A nanobody against a Sulfurimonas YopX domain protein

The starting design was a nanobody modelled against a YopX protein domain-containing protein from Sulfurimonas sp., sitting across a short strand and a neighbouring loop. Every effect described here comes from scoring a predicted structure, and none was confirmed by experiment.

Target sequence: MNKELLLNRIQTPDGTFICSRSINDLEEYTDKNGQHYGVEGGLAYQKVLYDKNDYVDASIYTTDDFNTIRENIVWETYGIDGDDELKYVKIKDLELDHIENILILPFLSKTIEEILLSEIKFRK

Starting nanobody: DVQLVESGGGSVQAGGSLRLSCAASGRTLSDLIVAWFRQAPGKEREFVVAIDLGDGETSYADSVKGRFTISVDNAKDTVYLQMNSLKPEDTAVYYCAAVLRSNPFNREFRYWGLGTQVTVSS

Predicted complex (target, then binder):
Amino acid sequence: MNKELLLNRIQTPDGTFICSRSINDLEEYTDKNGQHYGVEGGLAYQKVLYDKNDYVDASIYTTDDFNTIRENIVWETYGIDGDDELKYVKIKDLELDHIENILILPFLSKTIEEILLSEIKFRK
Amino acid sequence: DVQLVESGGGSVQAGGSLRLSCAASGRTLSDLIVAWFRQAPGKEREFVVAIDLGDGETSYADSVKGRFTISVDNAKDTVYLQMNSLKPEDTAVYYCAAVLRSNPFNREFRYWGLGTQVTVSS
Repeated sequence: MNKELLLNRIQTPDGTFICSRSINDLEEYTDKNGQHYGVEGGLAYQKVLYDKNDYVDASIYTTDDFNTIRENIVWETYGIDGDDELKYVKIKDLELDHIENILILPFLSKTIEEILLSEIKFRK
Repeated sequence: DVQLVESGGGSVQAGGSLRLSCAASGRTLSDLIVAWFRQAPGKEREFVVAIDLGDGETSYADSVKGRFTISVDNAKDTVYLQMNSLKPEDTAVYYCAAVLRSNPFNREFRYWGLGTQVTVSS
């Protein structure tokens, strides 16, 4: 698998993670000392706002350790039938039958397919 | 915020044709992936065909490839399923479903129509 961005994320000095999940998603955070942070671009680009403040790039890529991937990459879902409120479920926390239903979806990216297949293998 | 209404179901003899329609409202079609699923009595719902309306890409289940064609009329906000060379095993309730293209990680279909019955007699 070539290196691909899976999560556009930074960590602030107080240990707080902020991430951008879509191209139009800007997440901002102001710490107890009044320092501002922001991240945007989702998987399309990586832009850090207030970049003169201290932060650490905490992005996750396909080349990272699989324990890191399965713990931090989430599946966004409204439930299996689409009738629940929005949830973010870690790859490691997906039920096996849910993973199997995702794997048969049309237009599933090869990257996501490989991650889910790796999770099934990891559980064995 | 997306409503889907199917129509065009009915009964035909094997070898016949039907065209199903899925009228969409609430969002611009180019924001959607639209799919048809079907469910026969006593069986699980199965994927039939999908179209990504942002780029025109299609995906067909092997069981219908060459017999079914998905298309779109953007002026009418309607997706069509042309079903030719129908077989008794195509008998099912056909559901139109949609999902937003905006989340590349999630292709789980959220919006569902109520379904339209297709019956193919031998």

Numbering is sequential along each chain and follows no antibody scheme. The binder's Ile33, Phe47, Ala50, Asp52, Glu57 and Ser59 cradled the target's loop residues Pro106 and Phe107. In CDR3, Asn103 and Asn106 hydrogen bonded to target Glu76, and Glu108 to target Trp75, Thr77 and His98. The binder's Phe105, Arg107, Phe109 and Arg110 added side-chain packing.

The replacement S102D, in CDR3, strengthened the modelled interaction and became the best design so far. Neither serine nor aspartate touched the target consistently, so the contacts did not explain the gain.

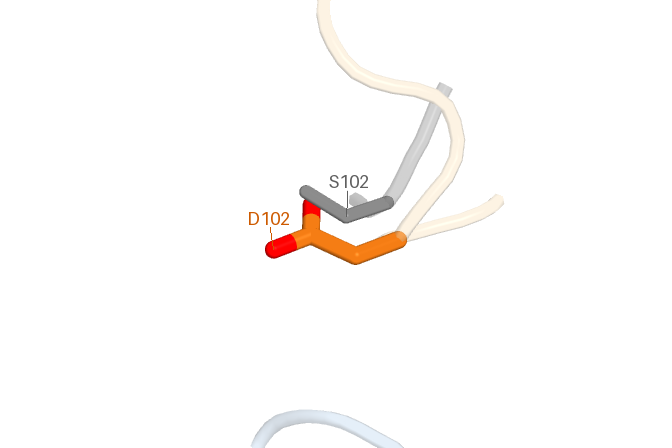
S102D, with no target residue near enough to draw; close-ups show old side chains in gray, new ones in orange and target residues in blue. Each close-up shows one of several predicted models, with close polar atoms joined by dashes; a bond that most other predictions lack is treated as absent in the text.

F109Y was expected to reduce affinity and was set aside. The CDR3 phenylalanine had rested on target Leu105 and Pro106, whereas tyrosine only grazed Gly82 and Pro106, and the hydrogen bonds around target Glu76 rearranged. A hydroxyl may suit this nonpolar patch poorly.

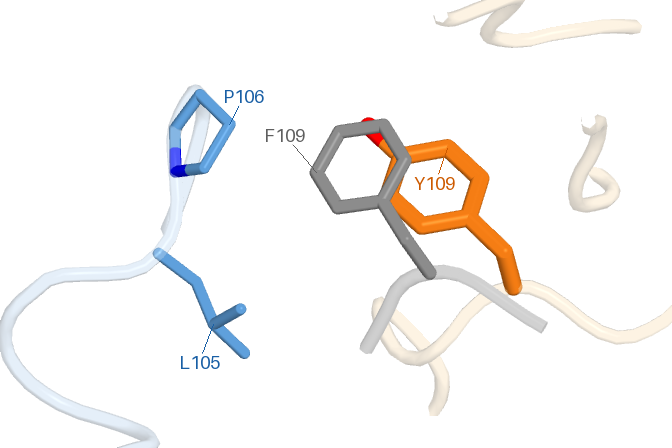
F109Y beside target Leu105 and Pro106.

With R110I, the binder was less likely to bind, by the model, and the variant was dropped. This CDR3 arginine had both lain against target Tyr78 and hydrogen bonded to it. Isoleucine, shorter and nonpolar, may have been a poorer partner, but the variant could not be placed reliably.

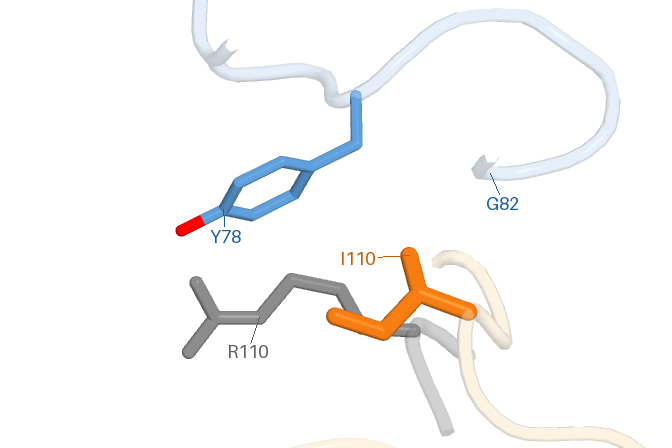
R110I with target Tyr78 and Gly82.

D102L/N106D/R110L made the modelled interaction much weaker and was not kept. Its position on the target was uncertain. It altered the binder's links to Tyr78 and the Glu76 backbone together, and aspartate might be repelled near that glutamate, but no single cause could be isolated.

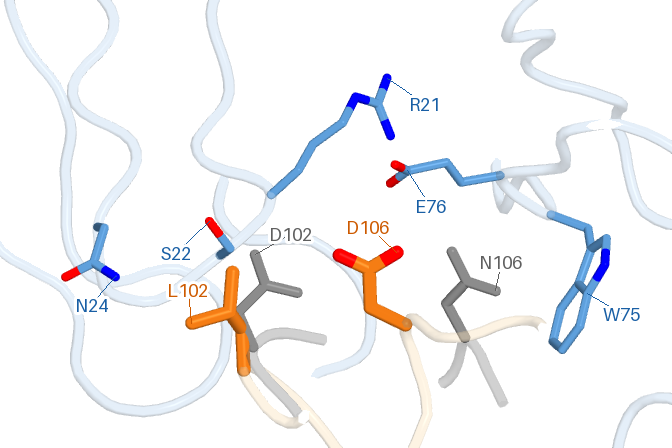
N106D and D102L laid onto the earlier pose, near target Arg21, Ser22, Trp75 and Glu76.

A50K, in CDR2, lowered the expected affinity and was discarded. The small alanine had fitted against target Pro106 and Phe107. With lysine, the binder sat differently, and the new side chain hydrogen bonded to target Asn24, Tyr45 and the Ile23 backbone. The original cradle probably had no room for a long, charged residue.

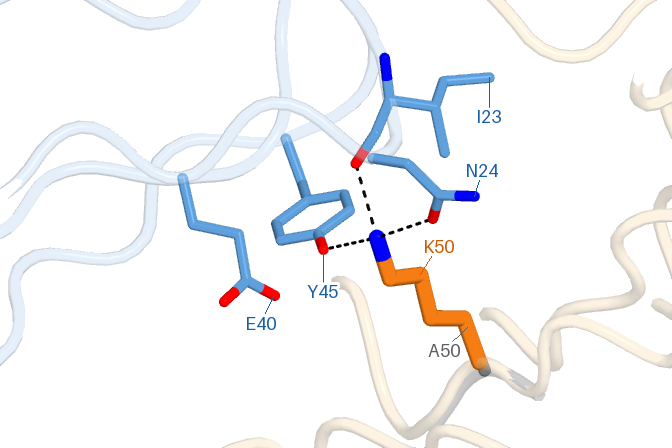
A50K, with the old binder laid onto the new pose, near target Ile23, Asn24, Glu40 and Tyr45.

For D52L/T58G/R107Y, predicted affinity fell sharply, leaving the best design so far unchanged. The binder's Asp52 and, faintly, Thr58 had touched target Phe107, while its Arg107 had met target Leu105. Without a dependable pose, the loss could not be traced further.

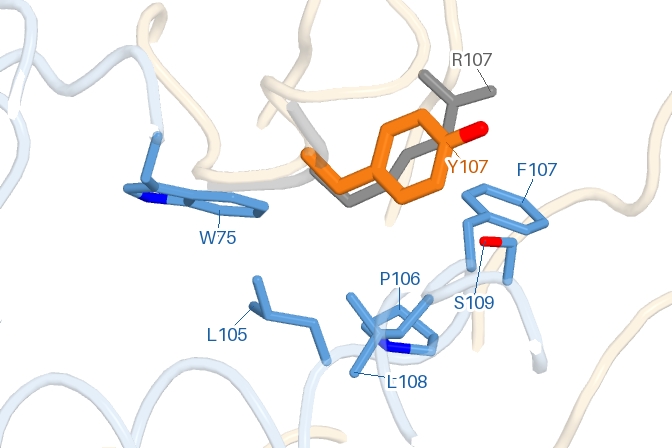
R107Y near target Trp75, Leu105, Pro106 and Phe107.

D31E/R101N/N106S was expected to enhance affinity greatly and became the best design so far. Binder positions 31 and 101 made no lasting contact before or after. Ser106 kept the hydrogen bond to the target's Glu76 backbone and also nestled against that residue. The binder's Asn103 and the Phe105 backbone bonded to Glu76 too, and Arg110 reached target Gly82. A smaller side chain may have let CDR3 settle against the strand, although the replacements were not tested separately.

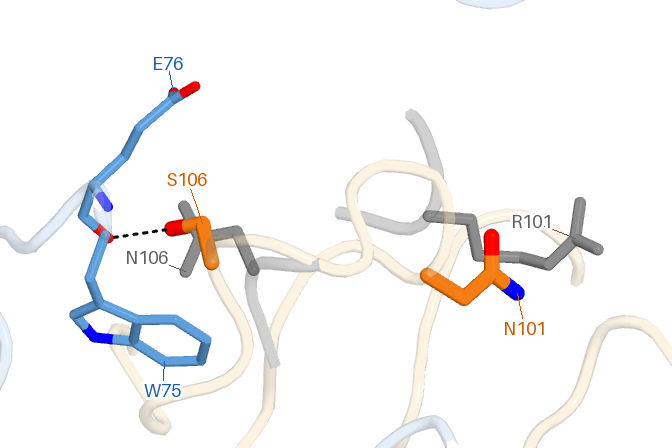
N106S and R101N with target Trp75 and Glu76.

T58M/R107W/R110M was far less likely to bind, by the model, and was rejected. It removed the binder arginines that had bonded to the target's Phe107 backbone and leaned on Tyr78 and Gly82. No trustworthy pose emerged to show which change mattered.

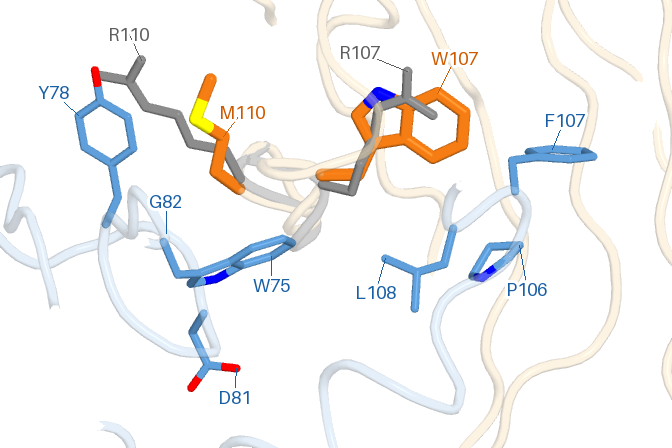
R110M and R107W laid onto the earlier pose, near target Trp75, Tyr78, Gly82 and Phe107.

R107Y alone left the modelled interaction about the same and was not adopted. Tyrosine gave up the bond to the target's Phe107 backbone and only brushed Trp75, Leu105 and Phe107. The binder's Asn103 and Pro104 gained contacts with target Arg21, Ser22 and Leu43, while Ser106 and Arg110 lost some packing. These changes may have cancelled out, so arginine appeared dispensable here in this background.

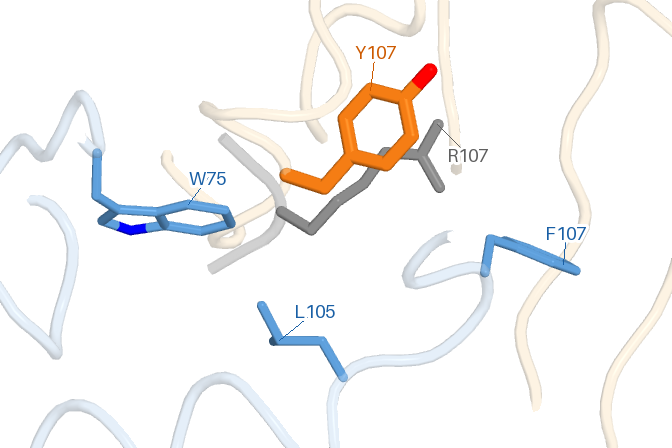
R107Y beside target Trp75, Leu105 and Phe107.

The modelled interaction became much weaker with I51L/P104G/F109V, which was dropped, and its pose was uncertain. The binder's Ile51 and Pro104 had made only glancing contacts, while Phe109 had covered target Pro106. Valine offers less surface and glycine can loosen a loop, so either may have contributed.

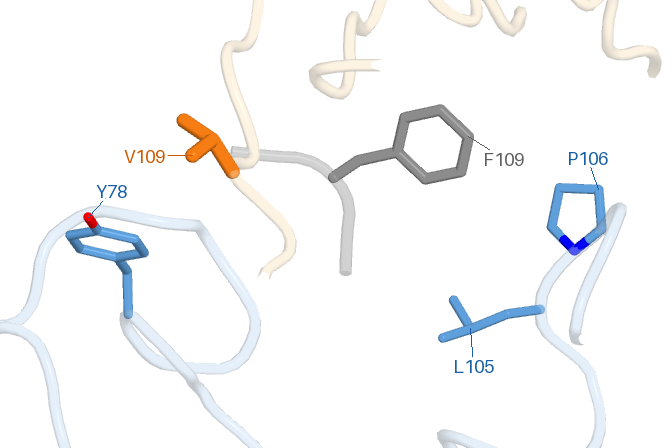
F109V laid onto the earlier pose, near target Tyr78, Leu105 and Pro106.

N103D/P104R/R110P was expected to reduce affinity greatly and was not kept. The binder's Arg104 formed a salt bridge with target Glu76, and Pro110 still met Tyr78, though not Gly82. However, Asp103 lacked the asparagine's bond to Glu76, and binder Phe105 lost both its backbone bond there and its contact with Leu43. The salt bridge apparently could not compensate.

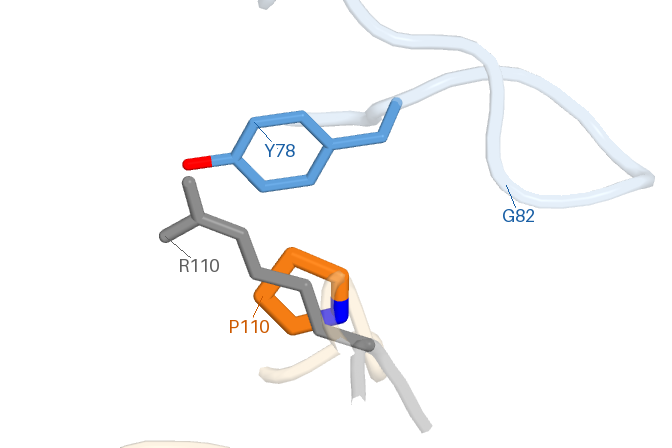
R110P with target Tyr78 and Gly82.

S59T, in CDR2, made no real difference to predicted affinity, so serine stayed. Both side chains lay against target Phe107, and the extra methyl group seemed to add little.

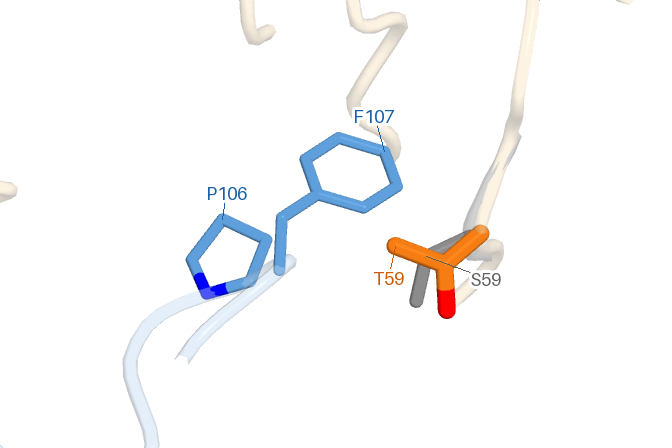
S59T beside target Pro106 and Phe107.

By the model, N103Y/E108L/F109T was much less likely to bind, and it was discarded. No reliable placement was found. Leucine cannot make Glu108's side-chain hydrogen bonds to target Trp75, Thr77 and His98, a plausible cost, but the binder residues facing Glu76 and Pro106 changed too.

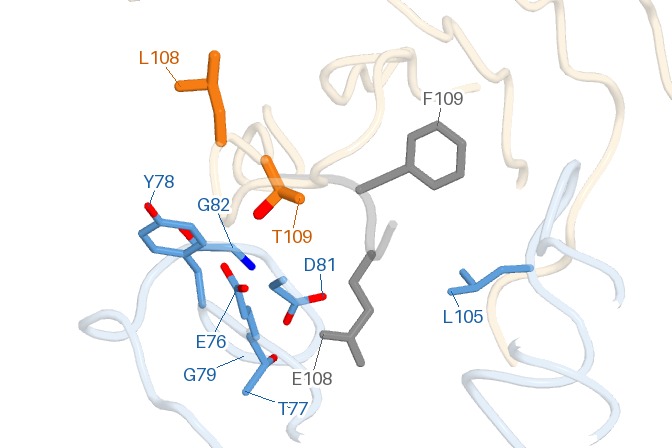
E108L and F109T laid onto the earlier pose, near target Glu76, Thr77, Tyr78 and Leu105.

E57D/N103V/P104L greatly weakened the modelled interaction and was set aside. The binder's Asp57 still touched target Phe107, but Val103 only skimmed Glu76, and Leu104 lost proline's light contacts with Trp75 and Ile112. Losing the asparagine's hydrogen bond or the proline's rigidity could account for the result.

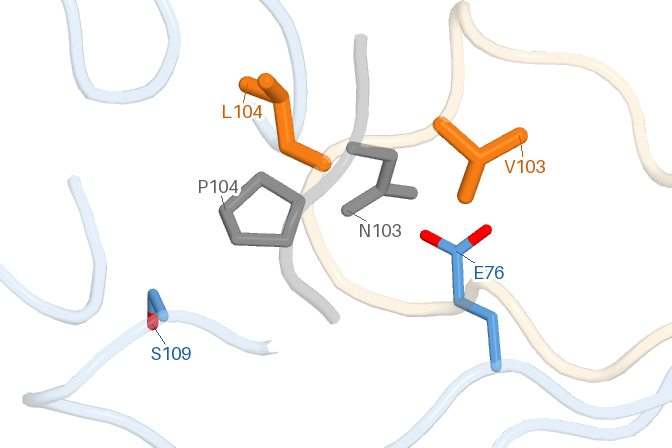
P104L and N103V near target Glu76 and Ser109.

With S59G, expected affinity was essentially unchanged, and serine again stayed. Glycine scarcely reached target Phe107, while binder Pro104 settled against Leu43 and Ile112. The serine side chain appeared to contribute little.

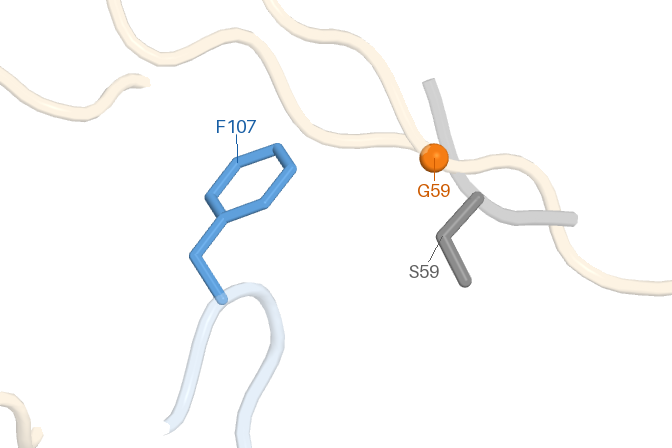
S59G beside target Phe107.

A50G/S59N/F105L strengthened the modelled interaction and became the best design so far. The binder's Gly50 gave up most of alanine's contact, but Asn59 added a hydrogen bond to the target's Pro106 backbone while still touching Phe107. Binder Leu105 kept the backbone bond to Glu76 and fitted among target Ile73, Trp75 and Ile112, leaving Leu43 to binder Pro104. The binder's Asp102 and Asn103 reached target Ser22 and Arg21, respectively, though Arg110 left Gly82. The new bonds and repacking may both have helped, but no single replacement could be credited.

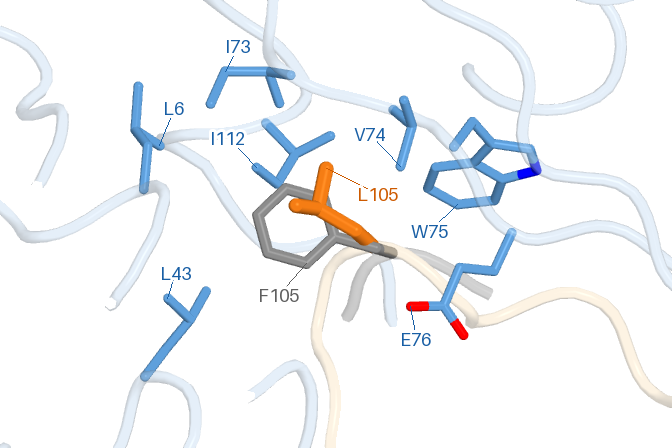
F105L among target Leu43, Ile73, Trp75, Glu76 and Ile112.

E31N/P104E/R110P reduced the predicted affinity and was not adopted. Binder position 31 remained out of contact, and Pro110 still touched target Tyr78. Glu104 traded proline's packing against target Leu43 for a hydrogen bond to Ser109. Binder Arg107 and Glu108 gained contacts, but Asn59 lost its bond to target Pro106, and the exchange was apparently unfavorable.

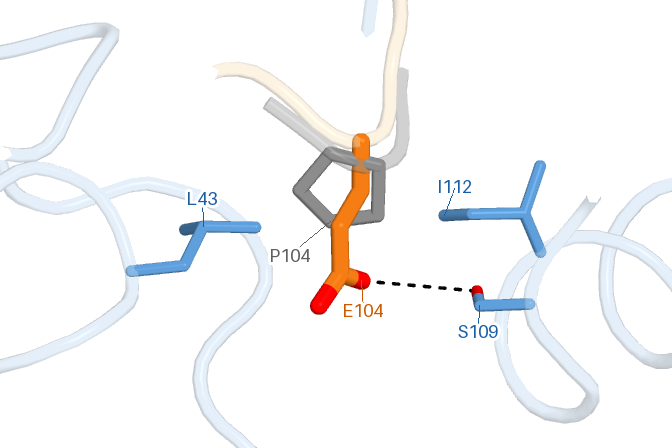
P104E near target Leu43, Ser109 and Ile112.

The best design overall carried D31E/A50G/S59N/R101N/S102D/F105L/N106S. It had a confidently modelled interface and was predicted to bind far more strongly than the starting nanobody.

Final nanobody: DVQLVESGGGSVQAGGSLRLSCAASGRTLSELIVAWFRQAPGKEREFVVGIDLGDGETNYADSVKGRFTISVDNAKDTVYLQMNSLKPEDTAVYYCAAVLNDNPLSREFRYWGLGTQVTVSS

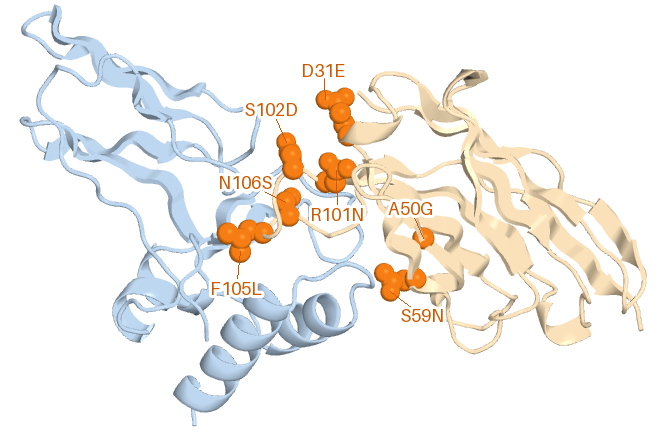
The final complex, with the target in pale blue, the binder in pale orange and side chains that differ from the start as orange spheres.

For this target, the predictions favor a CDR3 that hydrogen bonds along the Trp75 to Thr77 strand, with Asn103, the position 105 backbone and a small polar Ser106 meeting target Glu76, and Glu108 reaching target Trp75, Thr77 and His98. They favor nonpolar binder residues alongside: Pro104 at target Leu43, leucine at 105 among Ile73, Trp75 and Ile112, and Phe109 on Pro106. Binder Arg110 belongs against Tyr78, and Asp102 helped for unclear reasons. Around target Pro106 and Phe107, they favor the cradle of Ile33, Phe47, Asp52 and Glu57, with a small residue at 50 and an asparagine at 59 that can reach the backbone.

The predictions argue against lysine at binder position 50, tyrosine at 109 and isoleucine at 110. Replacing Asn103, Pro104 or Glu108 also looks risky, although that evidence, like the support for Ser106, Gly50, Asn59 and the binder's Leu105, came only from combined replacements.